A binder for this bacterial UDP N-acetylglucosamine O-acyltransferase C-terminal domain-containing protein has to satisfy a chemically mixed surface. Hydrophobic side chains lie among polar backbone groups, with an acidic loop in one region and basic helices in another. Covering the hydrophobic patches displaces water, and any polar group buried along with them needs a new partner.

The target sequence is MIGDDVLIMTGVHVAHDCKIGNNVILVNLVALGGHVEIDDWAILGGATTVHQFCKIGRHVMLAANSKIVQDVPPFILAGKYPVKYTGINSLGLKRRNFSSKQRMIIKKAYQYYFRSDLNASVSLKKIKDEFKKDKNIKEIVSFIENSQRGII

The starting design, an 86-residue minibinder, is QMSPEERARKRMQRLADDFEDMIREARDLLDGDDDDDDDDDDPDDDELEIMLAILEEIYSEIEEALKNAHVSADDGKHRYVIVTPQ

Structure prediction before any mutation:
Amino acid sequence: MIGDDVLIMTGVHVAHDCKIGNNVILVNLVALGGHVEIDDWAILGGATTVHQFCKIGRHVMLAANSKIVQDVPPFILAGKYPVKYTGINSLGLKRRNFSSKQRMIIKKAYQYYFRSDLNASVSLKKIKDEFKKDKNIKEIVSFIENSQRGII
Amino acid sequence: QMSPEERARKRMQRLADDFEDMIREARDLLDGDDDDDDDDDDPDDDELEIMLAILEEIYSEIEEALKNAHVSADDGKHRYVIVTPQ
């Protein structure tokens, strides 16, 4: 199933049973395995490969030539080899009307999750306690807790 | 009245303009020569460089497609653009 306003560029392969959200951009030669889910506003750089059953969160931006074998949570910029968190997708979020405060809350949550000494369980508890009313944080926590392949 | 292909090309052009604006903003932040900074809601230079590389790649490919490729129209139910070489 493919959503609205999706850009699929040359040589892209979308295997069976994929779900592609709205406003997704798949740059040249992206290859998706079966049962891959790409959420709204995600951008996958050229020649990125995504293993079957992986999920890519809303507003993710992936550098070219990424090899994705685990789930990529929403709102992040990821790349390099091996693929890792490199920050939040600040400019994309800003253009989609995420306020400075919303972007700062997302960034702080991911500082706990990716850039601290805390393990995943402890960081999620801290994130929930500090930001429990925020809808974007609820989305992040739900994505991570429901992940079947683990988080990058 | 515009054909489906013409509407798809206009959509791609708007996307290109959005990317061009983001590229300009990323470049201005890098050139700002601010300090280093730790600005809470702005990306740091490493993040900006990665984002800029991604943005520039996509912008270049959209512009190339607008010049040289066939752009497929949506099917009326799902509005998507598929870029194919000529």
């Amino acid at each position: 199933m493919i959503g609205d306003d999706v850009l699929i560029m040359t040589g892209v392969h979308v295997a069976h049973d994929c779900k592609i959200g709205n406003n997704v951009i798949l740059v040249n030669l992206v290859a998706l395995g079966g049962h891959v889910e790409i959420d709204d506003w995600a951008i996958l750089g050229g020649a990125t490969t995504v293993h079957q059953f992986c999920k890519i969160g809303r507003h993710v931006m992936l550098a070219a030539n990424s090899k994705i074998v685990q789930d990529v949570p929403p709102f992040i910029l990821a790349g390099k080899y091996p693929v890792k968190y490199t920050g939040i997708n600040s400019l994309g979020l800003k253009r989609r009307n995420f306020s400075s405060k919303q972007r700062m809350i997302i960034k702080k949550a991911y500082q706990y999750y990716f850039r601290s000494d805390l393990n995943a369980s402890v960081s999620l508890k801290k994130i929930k306690d500090e930001f429990k009313k925020d809808k974007n944080i609820k989305e992040i926590v739900s994505f991570i807790e429901n992940s079947q392949r683990g988080i990058i | 009245q515009m054909s489906p292909e013409e509407r798809a090309r206009k959509r791609m052009q708007r996307l290109a303009d959005d990317f061009e604006d983001m590229i300009r903003e990323a470049r201005d932040l890098l050139d700002g020569d601010d300090d280093d900074d730790d600005d809470d809601d702005d990306p740091d230079d490493d993040e900006l460089e990665i984002m800029l590389a991604i943005l520039e790649e996509i912008y270049s490919e959209i512009e190339e497609a607008l010049k040289n490729a066939h752009v497929s129209a949506d099917d009326g139910k799902h509005r998507y653009v598929i870029v194919t070489p000529q």

The binder's first helix runs past target I25, I43, L91 and R95, its second crosses M61 and L77, and a strand near its C-terminus pairs with the target strand from V6 to I8. Each candidate is compared with the template, the best design up to that point. All structures and changes in binding described here are a model's predictions, not measurements.

The first candidate carries D42Y, in the acidic loop between the binder's helices, where the backbone of D42 hydrogen-bonds to target K107. Predicted affinity holds steady, and the starting design remains the template. Y42 keeps the same bond, as is reasonable for a contact made through the main chain.

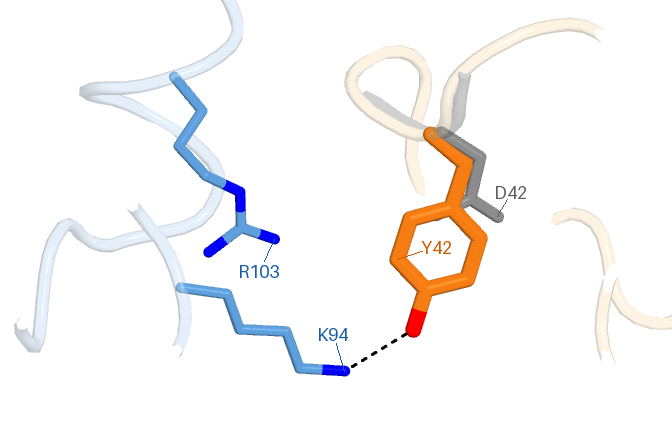
D42Y near target K94 and R103, with the old side chain in gray, the new one in orange and target residues in blue. Here and below, any dashes link polar atoms that lie close in one sampled model; the text goes by what most predictions agree on, which may be fewer bonds.

In the second helix, E57Y replaces a glutamate that only grazes target G45, G46 and A64. The swap is not expected to alter affinity. The tyrosine rests against target V27, but contacts with target M104 and N89 lapse elsewhere, which may offset the gain.

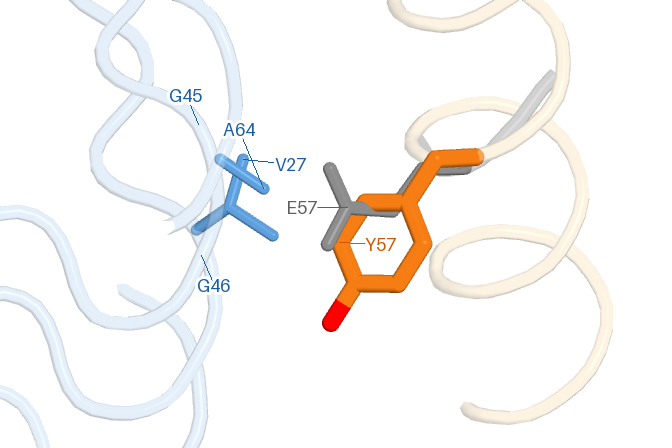
E57Y with target V27, G45, G46 and A64.

D40F+P43V changes a loop aspartate that touches target M104 and hydrogen-bonds through its backbone to K107, together with a proline that sits against target S90. Predicted affinity stays about level. F40 reaches target L91, K94 and R103, while V43 hardly meets the surface. Binder D39 gains a salt bridge and D41 loses one, so the loop seems simply to exchange partners.

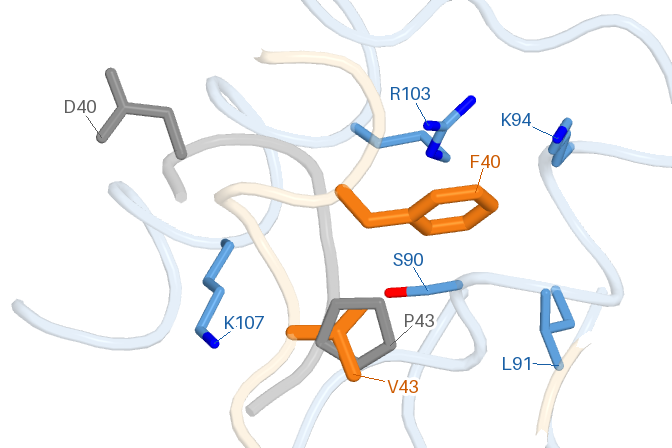
D40F+P43V with target S90, L91, K94, R103 and K107, the old binder overlaid on the new pose.

Near the binder's C-terminus, P85D removes a proline that leans on target T10. The model predicts essentially the same affinity. The aspartate finds no lasting partner, suggesting that the proline's contact contributes little.

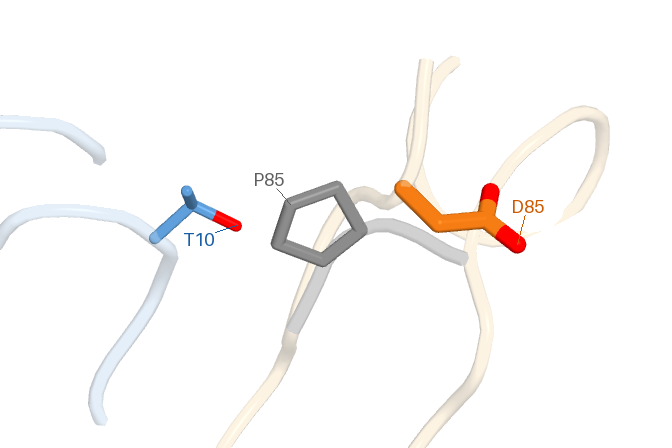
P85D beside target T10.

E57H returns to the glutamate that skims target G45, G46 and A64. Predicted affinity rises, and this candidate becomes the template. H57 lies against A64 and hydrogen-bonds to the backbone of G46, while binder V83 gains contact with target M9 and a backbone bond with T10. Glycine leaves the main chain accessible, and a compact ring with polar nitrogens can both cover such a surface and bond to it. Tyrosine made no such bond, which may explain the difference.

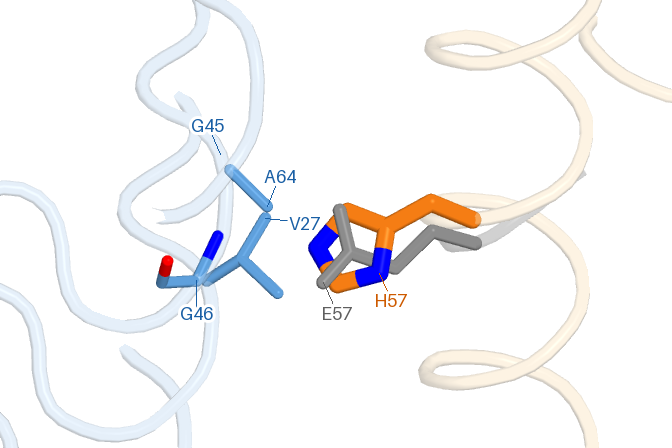
E57H with target V27, G45, G46 and A64.

The next candidate is D40W+R79N. In the new template, D40 touches target M104 and forms a salt bridge with K108, and R79 pairs its backbone with target D5 and V6. Together the swaps leave predicted affinity where it was, and neither is kept. W40 lies along M104, K107 and K108, whereas N79 only brushes the stretch from I2 to V6. A gain at one site could be masking a loss at the other.

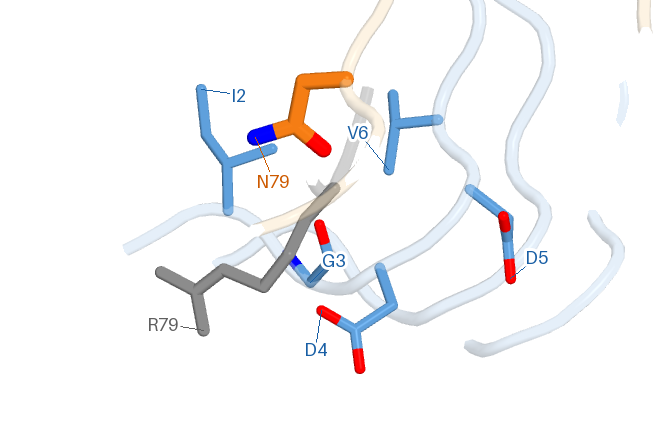
R79N alongside target residues I2 through V6.

M22G+A26Y redistributes bulk along the first helix, where M22 contacts target L91 and R95 and A26 scarcely reaches L91. No appreciable change in affinity is predicted. Glycine gives up most of the methionine's contact, but Y26 covers L91 and hydrogen-bonds to its backbone. Several neighboring polar contacts also shift, and the tyrosine may be compensating for the missing methionine.

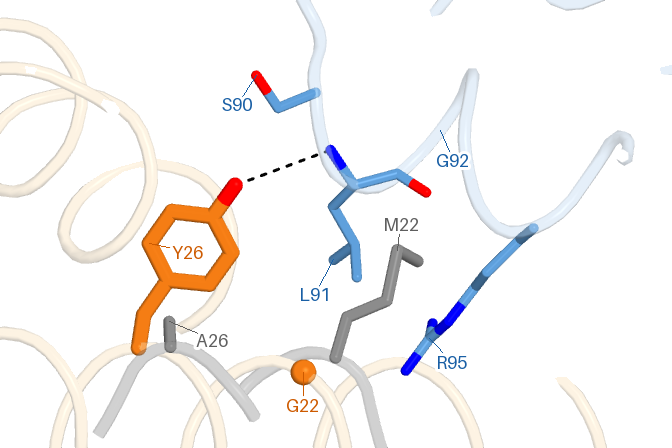
M22G+A26Y with target S90, L91, G92 and R95.

D40W is then tested alone, removing the aspartate that contacts target M104 and pairs with K108. Predicted affinity is again unmoved. The tryptophan touches only M104, and the salt bridge is gone. Since this swap is neutral by itself, the earlier R79N probably had little effect either.

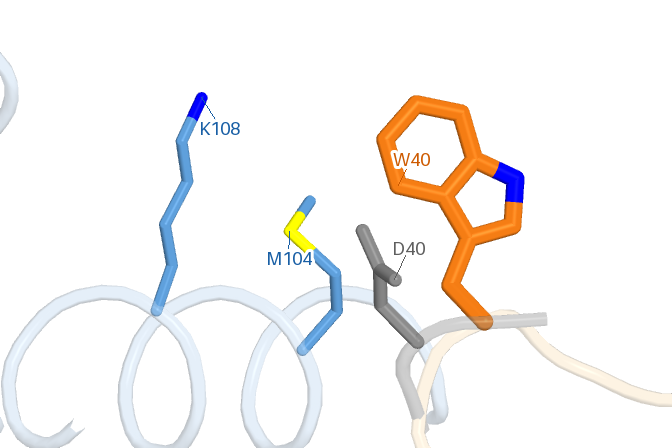
D40W with target M104 and K108.

E47G strips a side chain from the second helix that touches target G87 and forms salt bridges with K107 and R115. The candidate's predicted affinity matches the template's. G47 makes a backbone hydrogen bond with target T86 instead. The charge pairs may be worth little because water competes for them, or the new bond may make up for their loss.

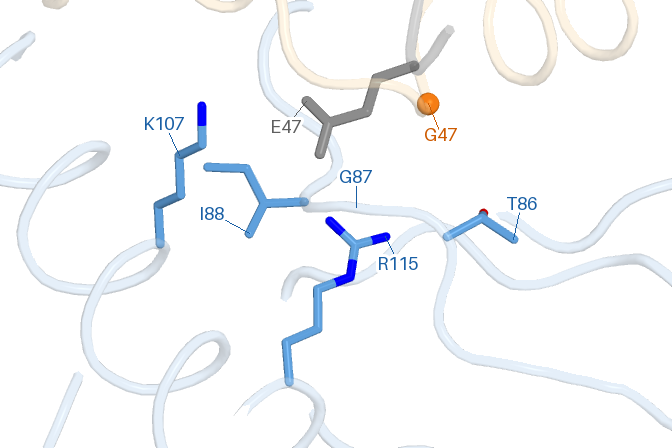
E47G with target T86, G87, I88, K107 and R115.

Farther along that helix, I54Y enlarges a residue seated against target M61 and A63. The swap is expected neither to enhance nor to reduce affinity. Y54 extends to target L62, L77 and A78, and hydrogen-bonds to T86 and the backbone of A78 and G79. These added contacts do not explain the flat result.

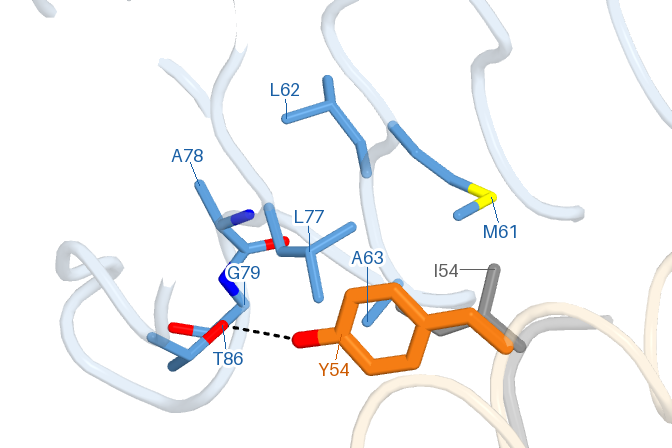
I54Y among target M61, L62, A63, L77, A78, G79 and T86.

R79V alters the loop residue leading into the binder's pairing strand, whose backbone bonds to target D5 and V6. Predicted affinity shows no real change. V79 now pairs with target V6 and I8, binder K77 pairs with D5, and binder V81 and V83 lose backbone bonds. The strand appears to slide into another register, exchanging one set of bonds for a comparable one.

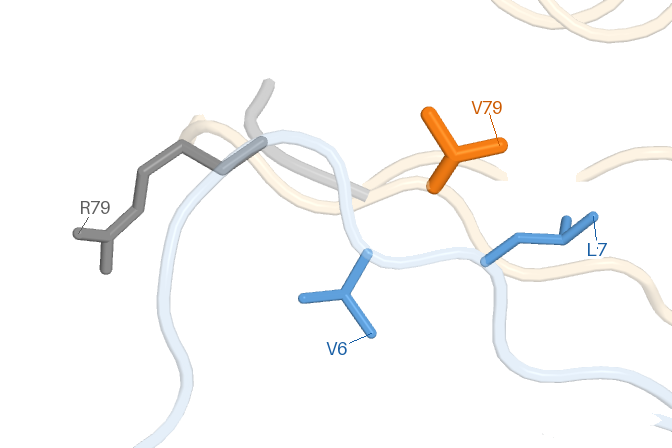
R79V with target V6 and L7, the old binder overlaid on the new pose.

In the first helix, F19P replaces a phenylalanine nestled against target I25 and I43. Predicted affinity falls, and the swap is discarded. Proline barely reaches I25 and leaves I43 altogether, and binder L15 also loses contact with I25. The likely cost is the uncovering of this hydrophobic patch. Proline also lacks the backbone NH that a helix needs, so distortion may share the blame.

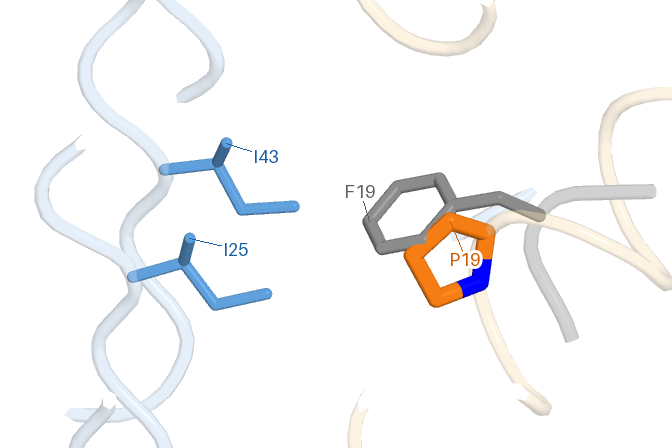
F19P with target I25 and I43.

H57M+I82V combines a change to the histidine that touches target A64 and bonds to G46 with one to a strand residue only loosely associated with target I8. This pair is expected to reduce affinity, so the template stands. M57 still touches A64 but loses the hydrogen bond, V82 gains a backbone bond with I8, and binder I58 parts from target I43. Losing the bond to G46 is a plausible cause, consistent with the other variants at 57, though neither swap is tested alone.

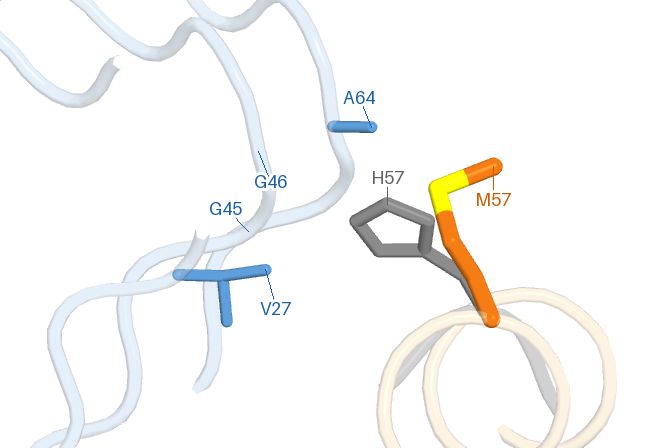
H57M with target V27, G45, G46 and A64.

M51Q+I58V changes two hydrophobic residues of the second helix: M51 contacts target L77, N89 and L91, and I58 contacts target I43. Predicted affinity rises, and both swaps pass into the template. Q51 retains the methionine's neighbors, adds target M61, and hydrogen-bonds to N89 and the backbone of L91. V58 settles against target V27, and binder H57 now meets G45. Glutamine has roughly methionine's reach with a polar tip, which seems to suit this mixed patch, but its share of the gain cannot be separated from the valine's.

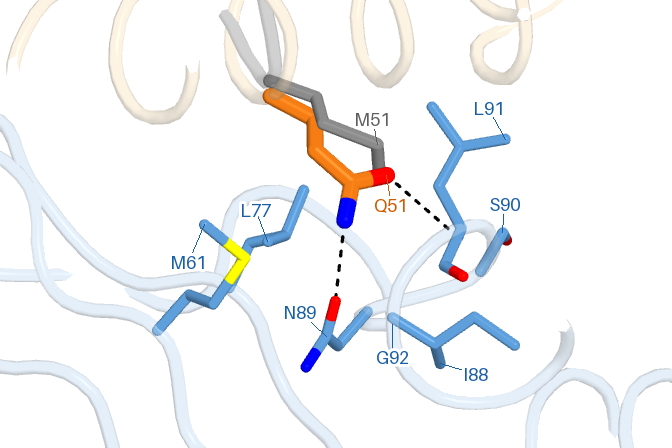
M51Q with target M61, L77 and the stretch from I88 to G92.

On this template, I50F puts an aromatic ring in place of an isoleucine that touches target T86. Affinity is predicted to stay much the same. F50 keeps T86 and spreads over target A63 and L77 through K80, but binder E47, V58 and I62 each lose a contact. The larger ring may gain surface at the expense of the fit along the rest of the helix.

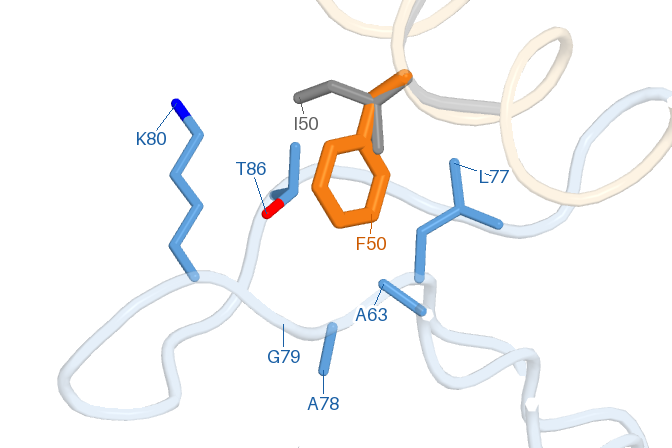
I50F with target A63, L77, A78, G79, K80 and T86.

D40F revisits the acidic loop, where D40 by now has no persistent contact with the target. Predicted affinity does not shift. The phenylalanine is equally unattached, which suggests a mobile loop with no fixed place on the surface.

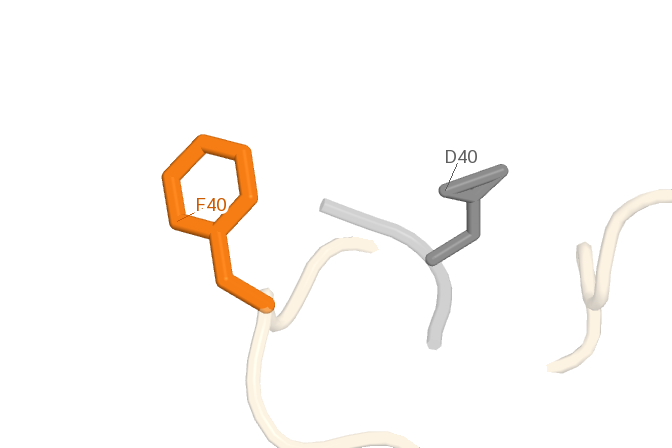
D40F, with the old binder overlaid on the new pose and no target residue close enough to draw.

T84R lengthens a binder strand residue that makes only glancing contact with target T10. The swap is neutral for predicted affinity. Arginine comes no more firmly into contact, and its charge finds no partner on the target.

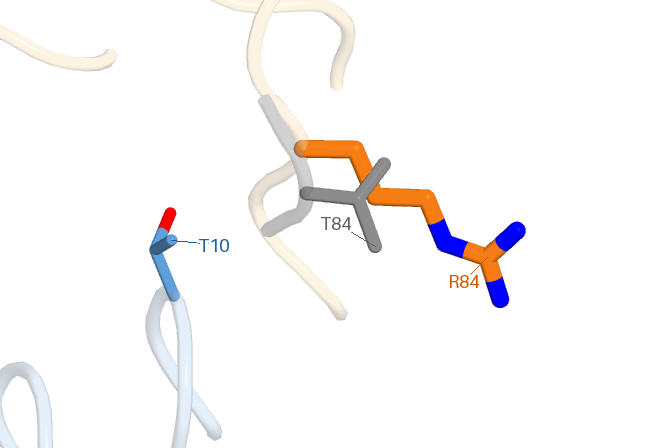
T84R beside target T10.

In the same strand, I82L changes the branching of a side chain at the fringe of target I8. Predicted affinity remains comparable, and the swap is not adopted. Leucine does lie against I8, but the added contact is apparently too minor to matter.

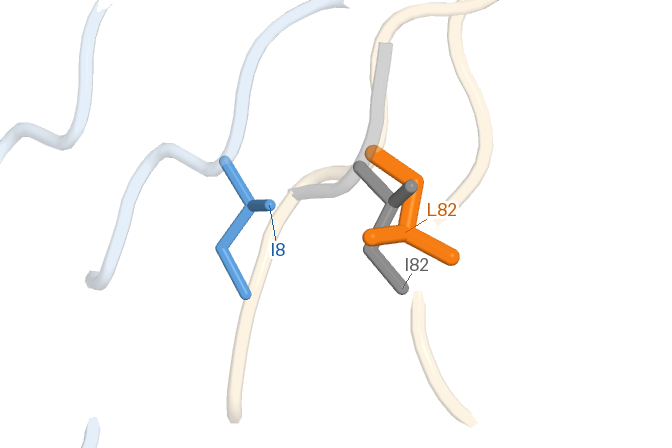
I82L beside target I8.

The best design overall therefore carries M51Q+E57H+I58V. Its predicted affinity is higher than that of the starting design, and its interface is modelled with confidence.

Its sequence is QMSPEERARKRMQRLADDFEDMIREARDLLDGDDDDDDDDDDPDDDELEIQLAILEHVYSEIEEALKNAHVSADDGKHRYVIVTPQ

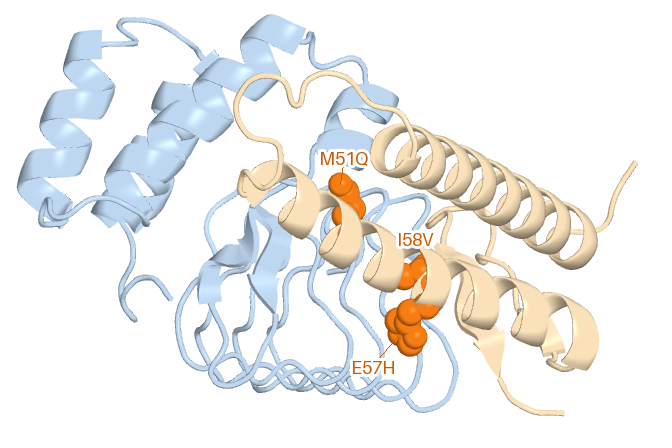
The final complex, with the target in pale blue, the binder in pale orange and the side chains changed by M51Q+E57H+I58V as orange spheres.

The predictions favor a binder that covers this target's hydrophobic patches and supplies hydrogen bonds to the loops beside them. The clearest case is binder position 57, where histidine fits against target G45 and A64 and bonds to the backbone of G46. Glutamine at 51, bonding to target N89 and the backbone of L91, is favored in combination with a small hydrophobic valine at 58 against V27. Position 19 appears to need a large hydrophobic, helix-compatible side chain such as phenylalanine over target I25 and I43.

Around these positions, the modelled interface uses binder I54 and L55 against target M61, and the backbone of V81 and V83 to pair with target V6, I8 and T10. Acidic binder residues D18, D21 and E25 face target R95 and K94, although their importance is untested.

The predictions argue against proline at 19 and, less certainly, against giving up the hydrogen bond at 57. They offer no reward for bulk alone: aromatic rings at 40, 42, 50 and 54 leave computed affinity about the same, as do the swaps at 82, 84 and 85. What they favor is a side chain that fits its patch and pairs with the polar groups it covers.